Side-chain swaps in a nanobody against a DUF721 domain-containing protein

Target, from an Omnitrophica bacterium: MDNIEDIIKDVIGNMASRKMEEHDKIHRLWVNVLSETELKHTKLLGVKDGRIAVVVDSPAWLYQMNTRKRKILQILKEEMATVESIYFKVGKIS

Starting nanobody: QVQLQESGGGLVQPGGSLRLSCAASGLTSSIRALGWFRQAPGKEREFVAMIHRSVDYTDYADSVKGRFTISRDNGKNTVYLQMDSLKPEDTAVYYCAAFARGPLDSRIASKYSSWGQGTQVTVSS

Residues are numbered sequentially along each chain, without an antibody numbering scheme. All structures and effects were computed, not measured, with each outcome resting on an assessment of the predicted interface.

The site was mostly helical, comprising target residues between His27 and Leu39 together with Ile75 and Glu79. In the starting nanobody, Arg32 of CDR1 hydrogen-bonded to the target backbone at Val31, Asn32 and Leu34. CDR2 lay against target His27, Val31, Glu36 and Leu39, while CDR3 met target Arg28, Asn32, Val33, Ile75 and Glu79. Each variant was made from the best design so far and compared with it.

(1) Leu104Tyr/Ser106Asp in CDR3 was predicted to be strongly deleterious. Leu104 had rested against target Asn32, Val33, Ile75 and Glu79, and Ser106 had hydrogen-bonded to target Asn32. The variant could not be placed reliably, so crowding by the larger ring or the cost of a new charge remained conjecture.

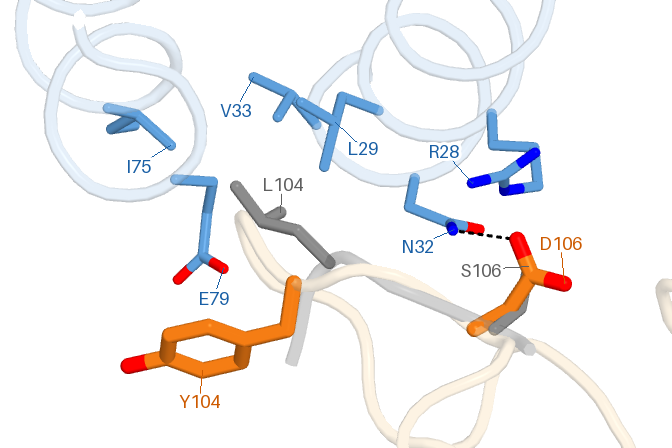
Leu104Tyr/Ser106Asp near target Asn32, Val33, Ile75 and Glu79, with old side chains gray, new ones orange and target residues blue. Each close-up shows one of several predicted models, with close polar atoms joined by dashes; the text follows the consensus of the predictions, so the two can differ.

(2) Pro103Arg/Leu104Thr in CDR3 ranked better and became the best design so far. Position 103 only grazed target Asn32, before and after. Thr104 kept the backbone hydrogen bond to that residue and traded leucine's nonpolar contacts for a hydrogen bond to target Glu79, a natural partner for a hydroxyl. Binder His52 also gained a hydrogen bond to target Asn32, although binder Arg32 stopped packing there and Asp105 came close to the like charge of target Glu79. The added polar bonds may explain the gain, but neither swap was tested alone.

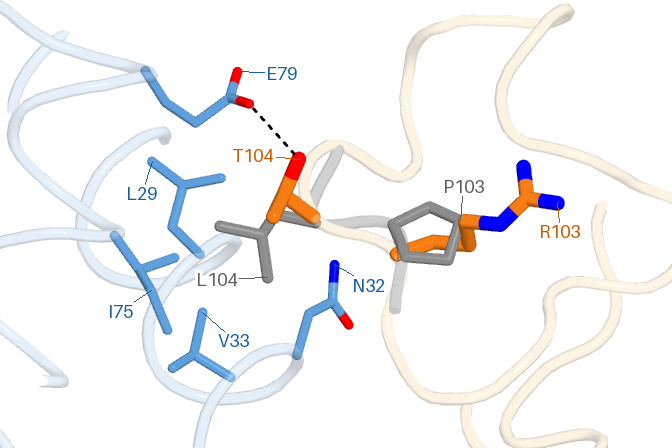
Pro103Arg/Leu104Thr beside target Asn32, Val33, Ile75 and Glu79.

(3) With Ser54Val/Tyr57His in CDR2, predicted affinity fell sharply. Ser54 had hydrogen-bonded to target Glu36, which a valine side chain cannot do, and Tyr57 had covered target His27, Arg28 and Val31 with a ring larger than histidine's. No dependable complex emerged to show which change mattered.

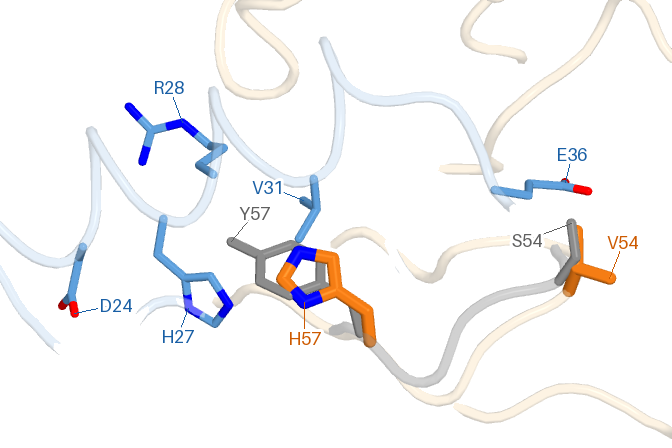
Ser54Val/Tyr57His, overlaid on the earlier pose, near target His27, Arg28, Val31 and Glu36.

(4) Ser54Trp/Asp59Tyr/Phe99Tyr/Asp105Glu ranked far worse, and its position on the target was uncertain. All four side chains grew, including those that had bonded to target Glu36 (Ser54), leaned on Asn32 (Phe99) and formed a salt bridge with Arg28 (Asp105). The combined bulk may have been too much.

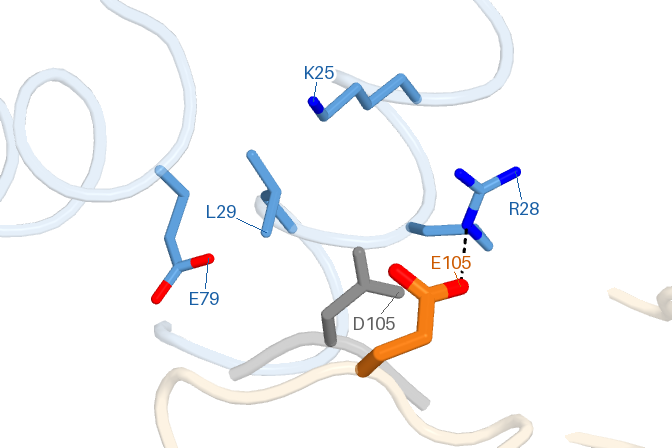
Asp105Glu with target Arg28, Leu29 and Glu79.

(5) Thr104Leu/Asp105Gly was computed to be highly unfavorable and gave no trustworthy binding mode. It removed the hydroxyl bonded to target Glu79 and the carboxylate paired with target Arg28. Leucine had been accommodated in the starting design, so suspicion fell more on glycine, which offers no side chain and can loosen a loop.

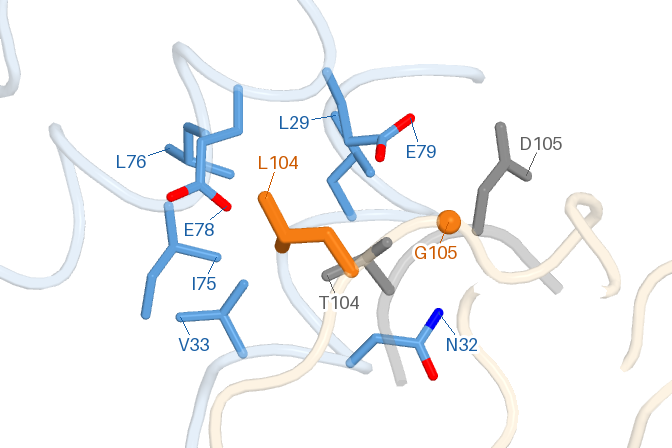
Thr104Leu/Asp105Gly near target Leu29, Asn32, Ile75 and Glu79.

(6) Tyr57Gln/Asp59Gln in CDR2 was predicted to bind much more weakly. Asp59 had only brushed target Arg28, whereas Tyr57 had spanned target His27, Arg28 and Val31. Losing that flat aromatic face was the likelier cause, though the new contacts could not be resolved.

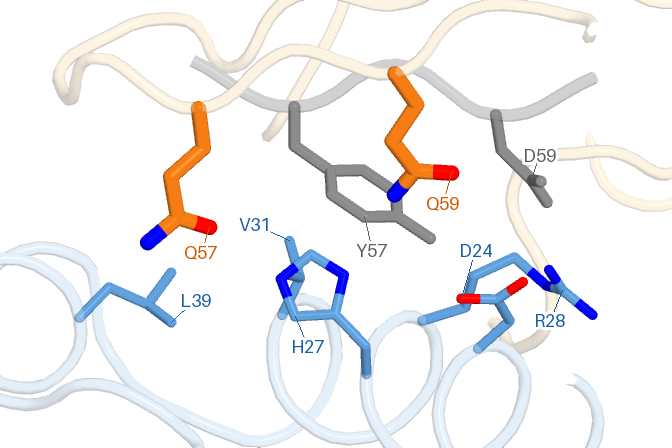
Tyr57Gln/Asp59Gln facing target His27, Arg28 and Val31.

(7) Arg32Leu/Phe99Tyr/Arg101Tyr/Arg107His produced a large drop in predicted affinity and no reliable complex. It took away binder Arg32's bonds to the target backbone and Arg101's salt bridge with target Glu36. Any relief from removing Arg107, which sat against the similarly charged target Arg28, was evidently insufficient.

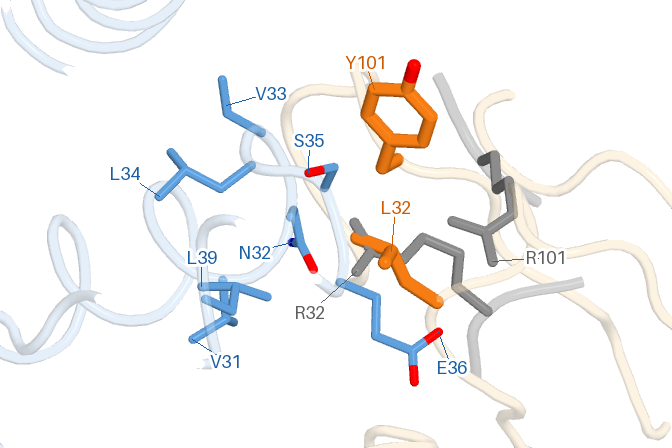
Arg32Leu and Arg101Tyr near target Val31, Asn32, Leu34 and Glu36.

(8) Asp59Gln/Arg101Lys/Thr104His/Asp105Glu ranked far worse. His104 kept its hydrogen bonds to target Asn32 and Glu79 and reached Val33 and Ile75, while Gln59 settled against target Arg28. Glu105 preserved the salt bridge to Arg28 but lost contact with target Leu29. Lys101, although still positive, no longer held target Glu36. That missing salt bridge was a plausible cause, since arginine reaches farther and pairs more broadly with a carboxylate.

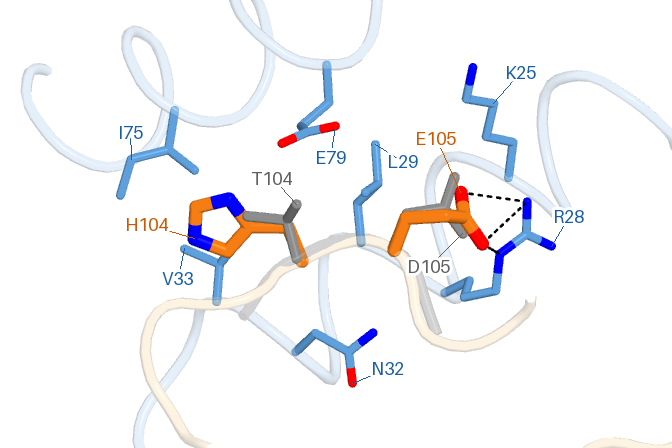
Thr104His and Asp105Glu with target Arg28, Asn32, Val33, Ile75 and Glu79.

(9) Phe99Leu/Thr104Leu/Ser106Asp/Ile108Thr, all in CDR3, was predicted to be severely deleterious, with no settled orientation. Ile108 had made no lasting contact, but Phe99, Thr104 and Ser106 had all touched target Asn32. Reshaping its surroundings and adding a charge may have disrupted the center of the interface.

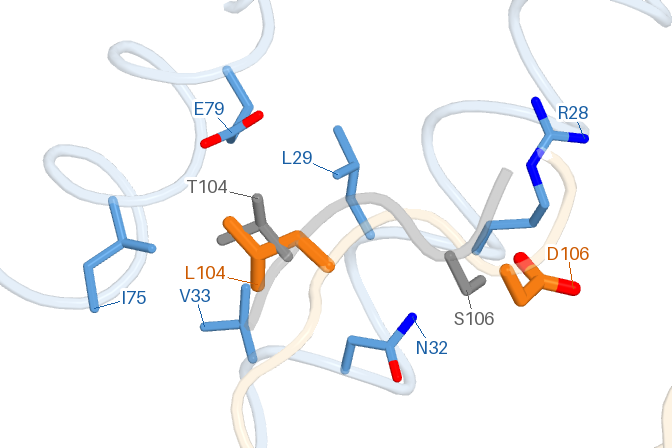
Thr104Leu and Ser106Asp around target Arg28, Asn32 and Glu79.

(10) For Tyr57Arg/Arg101Tyr/Thr104Asn/Ser106Asp, predicted affinity fell steeply and the complex was poorly defined. The swaps put a positive charge where tyrosine had lain against target Arg28, removed the salt bridge to target Glu36, and again introduced aspartate beside target Asn32. Any of these could have contributed.

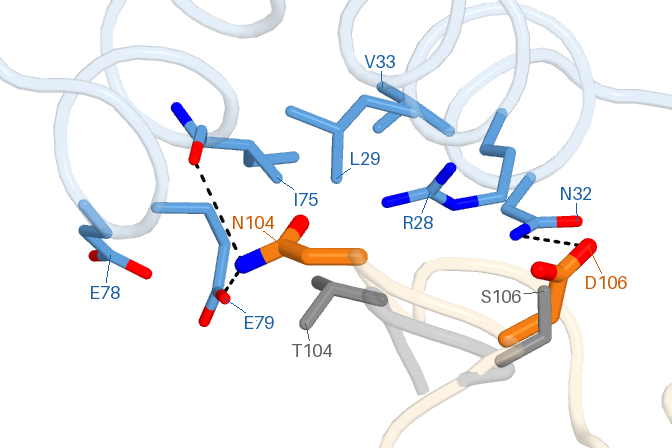
Thr104Asn and Ser106Asp near target Arg28, Asn32 and Glu79.

(11) Arg32Phe/Thr104Ser was predicted to bind far more weakly. Ser104 reproduced threonine's contacts with target Asn32 and Glu79. Phe32 lay against target Asn32 but could not replace arginine's hydrogen bonds to the target backbone, and binder His52 lost its hold on target Val31 and Asn32. The contacts thus pointed to the loss of arginine as the probable cause.

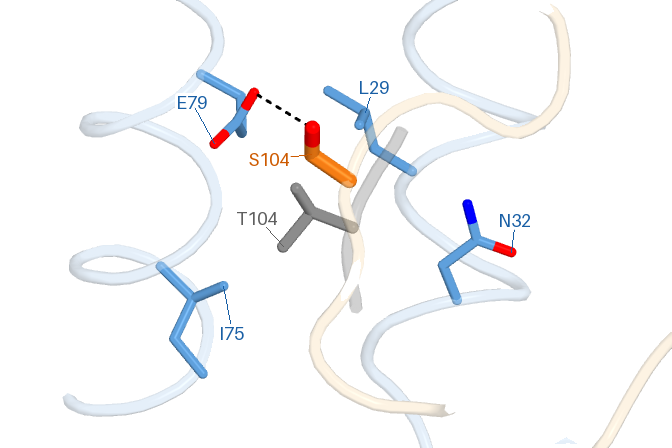
Thr104Ser beside target Asn32, Ile75 and Glu79.

(12) Ser54Asp/Tyr57Leu was computed to be very unfavorable. A short acidic side chain replaced the serine bonded to target Glu36, and leucine replaced the ring over target His27, Arg28 and Val31. With no credible model of the complex, the two effects could not be separated.

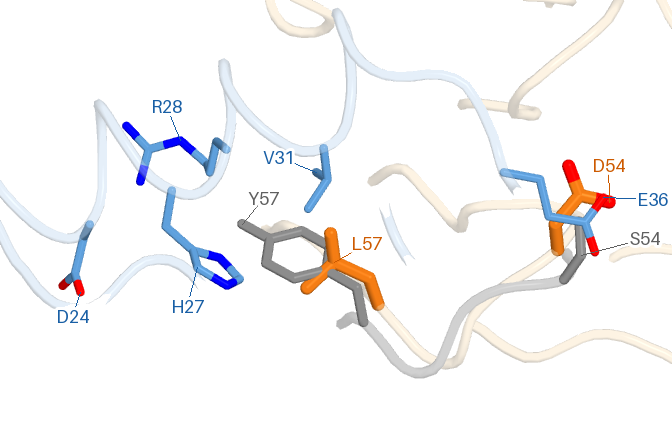
Ser54Asp/Tyr57Leu near target His27, Arg28, Val31 and Glu36.

(13) Tyr57Leu/Asp105Gly/Ser106Pro/Ile108Asp ranked much worse and could not be positioned with confidence. Besides removing the Tyr57 ring, it eliminated side-chain bonds to target Arg28 and Asn32. Adjacent glycine and proline may also have altered the shape of CDR3.

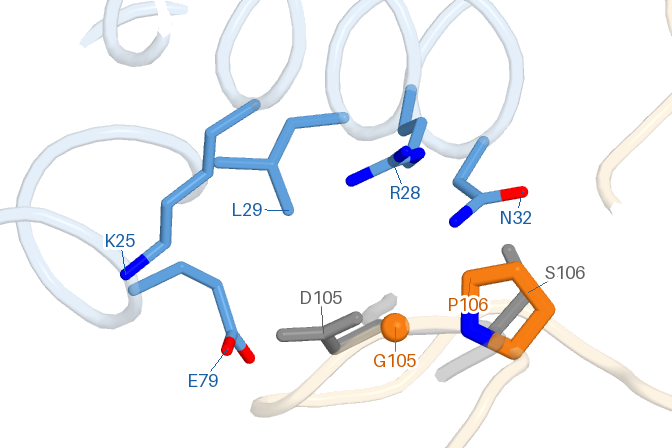
Asp105Gly and Ser106Pro near target Arg28, Leu29, Asn32 and Glu79.

(14) Arg32Lys/Ser54Lys/Arg101Ile/Arg107Ser lowered predicted affinity greatly, leaving the binding mode unresolved. Both Ser54 and Arg101 had bonded to target Glu36, and a new lysine at 54 did not compensate. Lys32 kept the charge but lacked the branched guanidinium group that can bridge neighboring backbone carbonyls.

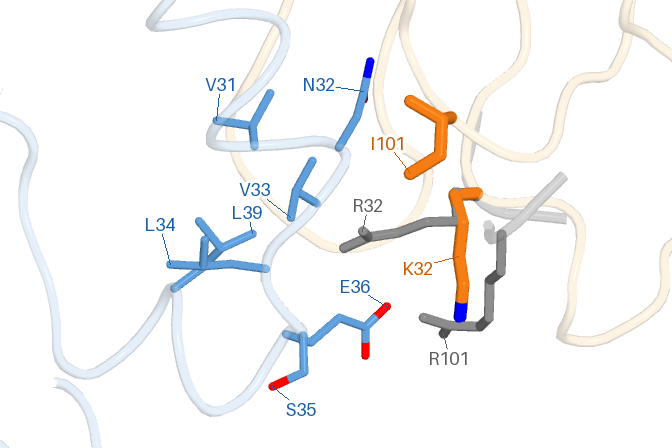
Arg32Lys and Arg101Ile, overlaid on the earlier pose, near target Val31, Asn32, Leu34 and Glu36.

(15) Thr104Ser/Asp105Gly was predicted to be strongly deleterious and yielded no reliable pose. Serine had preserved the contacts of position 104 in variant 11. Glycine at 105, which stripped away the side chain touching target Arg28 and Leu29, was therefore the likelier liability.

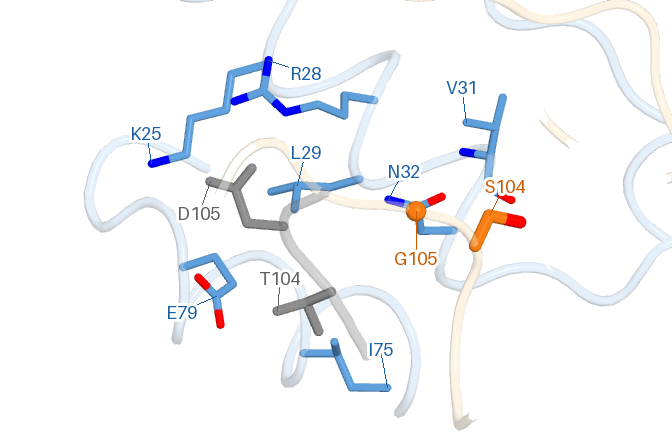
Thr104Ser/Asp105Gly, overlaid on the earlier pose, near target Arg28, Leu29, Asn32 and Glu79.

(16) Arg32Trp/Ser54Lys/Asp59Glu/Arg101Asp ranked far worse. A bulky ring replaced the arginine that had held the target backbone, and the partner of target Glu36 at position 101 became a like charge. Both were plausible penalties, though the model was too uncertain to show them.

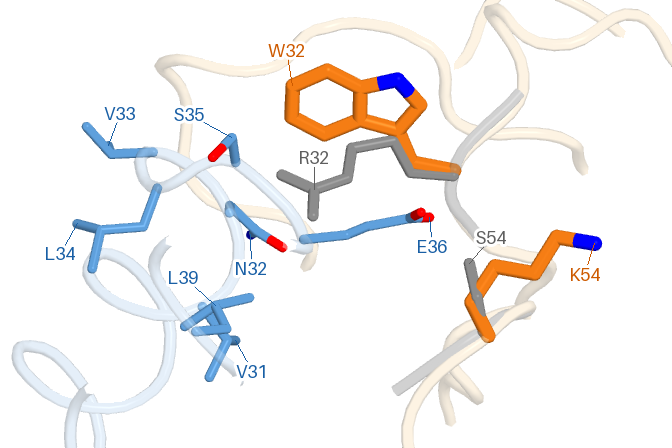
Arg32Trp and Ser54Lys, overlaid on the earlier pose, near target Asn32, Leu34 and Glu36.

(17) Ser54Glu/Lys111Gln was predicted to be beneficial and was carried forward. Glu54 rested against target Glu36 without serine's hydrogen bond. Gln111 lightly touched target Glu79, where lysine had made no lasting contact, and binder Arg32 regained its packing on target Asn32. These contacts did not readily explain the gain, but they showed that the serine bond was dispensable.

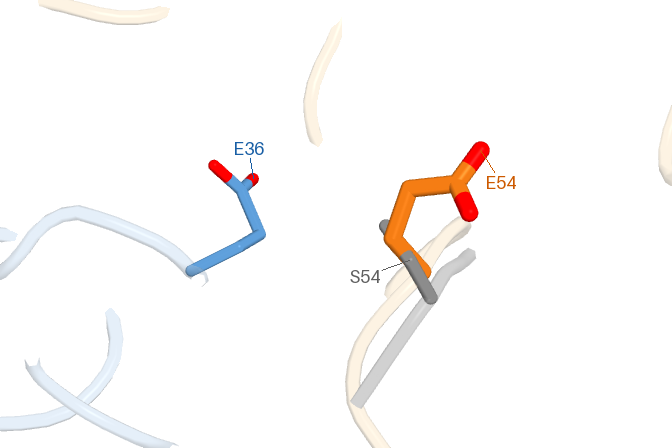
Ser54Glu beside target Glu36.

(18) With Thr104Val/Asp105Gln/Ser106Ala/Ala109Pro in CDR3, predicted affinity rose, and all four swaps were kept. Val104, shaped like threonine but nonpolar, retained the backbone bond to target Asn32 and fitted against target Leu29, Val33, Ile75 and Glu79. Gln105 gave up the salt bridge to target Arg28 but stayed on Leu29 and hydrogen-bonded to Glu79, where aspartate had presented a like charge. Ala106 only grazed target Asn32, and Pro109 made no lasting contact. Binder Asp59 closed in on target Arg28, while binder Arg32 lost its bond to target Val31. Better nonpolar packing and relief of repulsion probably outweighed the lost bonds, although no swap was isolated.

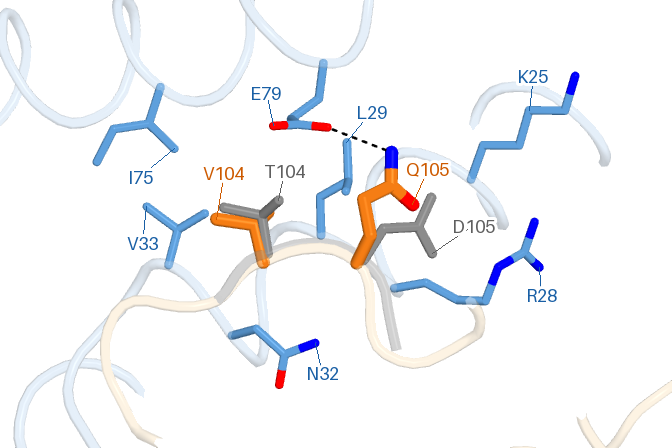
Thr104Val and Asp105Gln with target Leu29, Asn32, Val33, Ile75 and Glu79.

Variant 18 was the best design overall. It ranked far better than the start, had a confidently predicted interface, and carried Ser54Glu/Pro103Arg/Leu104Val/Asp105Gln/Ser106Ala/Ala109Pro/Lys111Gln.

Final nanobody: QVQLQESGGGLVQPGGSLRLSCAASGLTSSIRALGWFRQAPGKEREFVAMIHREVDYTDYADSVKGRFTISRDNGKNTVYLQMDSLKPEDTAVYYCAAFARGRVQARIPSQYSSWGQGTQVTVSS

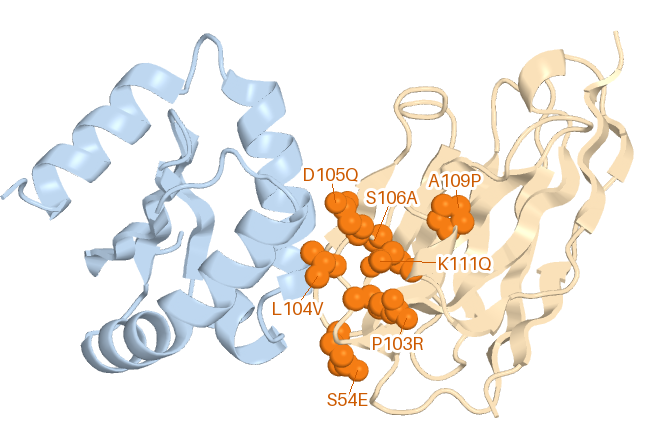
The final complex, with the target pale blue, the nanobody pale orange and side chains that differ from the start as orange spheres.

Because swaps always came in groups, preferences at single positions remained inferences. The predictions favored arginine at binder position 32, bonding to the target backbone at Asn32 and Leu34, and at 101, with both forming salt bridges to target Glu36 in the final design. They also favored Tyr57 over target His27 and Val31, and His52 and Phe99 around target Asn32. In CDR3, they favored a compact, branched residue at 104, with valine filling the patch formed by target Leu29, Val33 and Ile75, and a neutral hydrogen-bond donor at 105 facing target Glu79. Position 106 accepted small, uncharged side chains, and 54 accepted serine or glutamate.

The changes to avoid, judged by these predictions, were glycine at 105, aspartate or proline at 106, replacement of Tyr57 or Phe99, and loss of Arg32 or Arg101, even to lysine. Every variant containing one of them ranked far worse.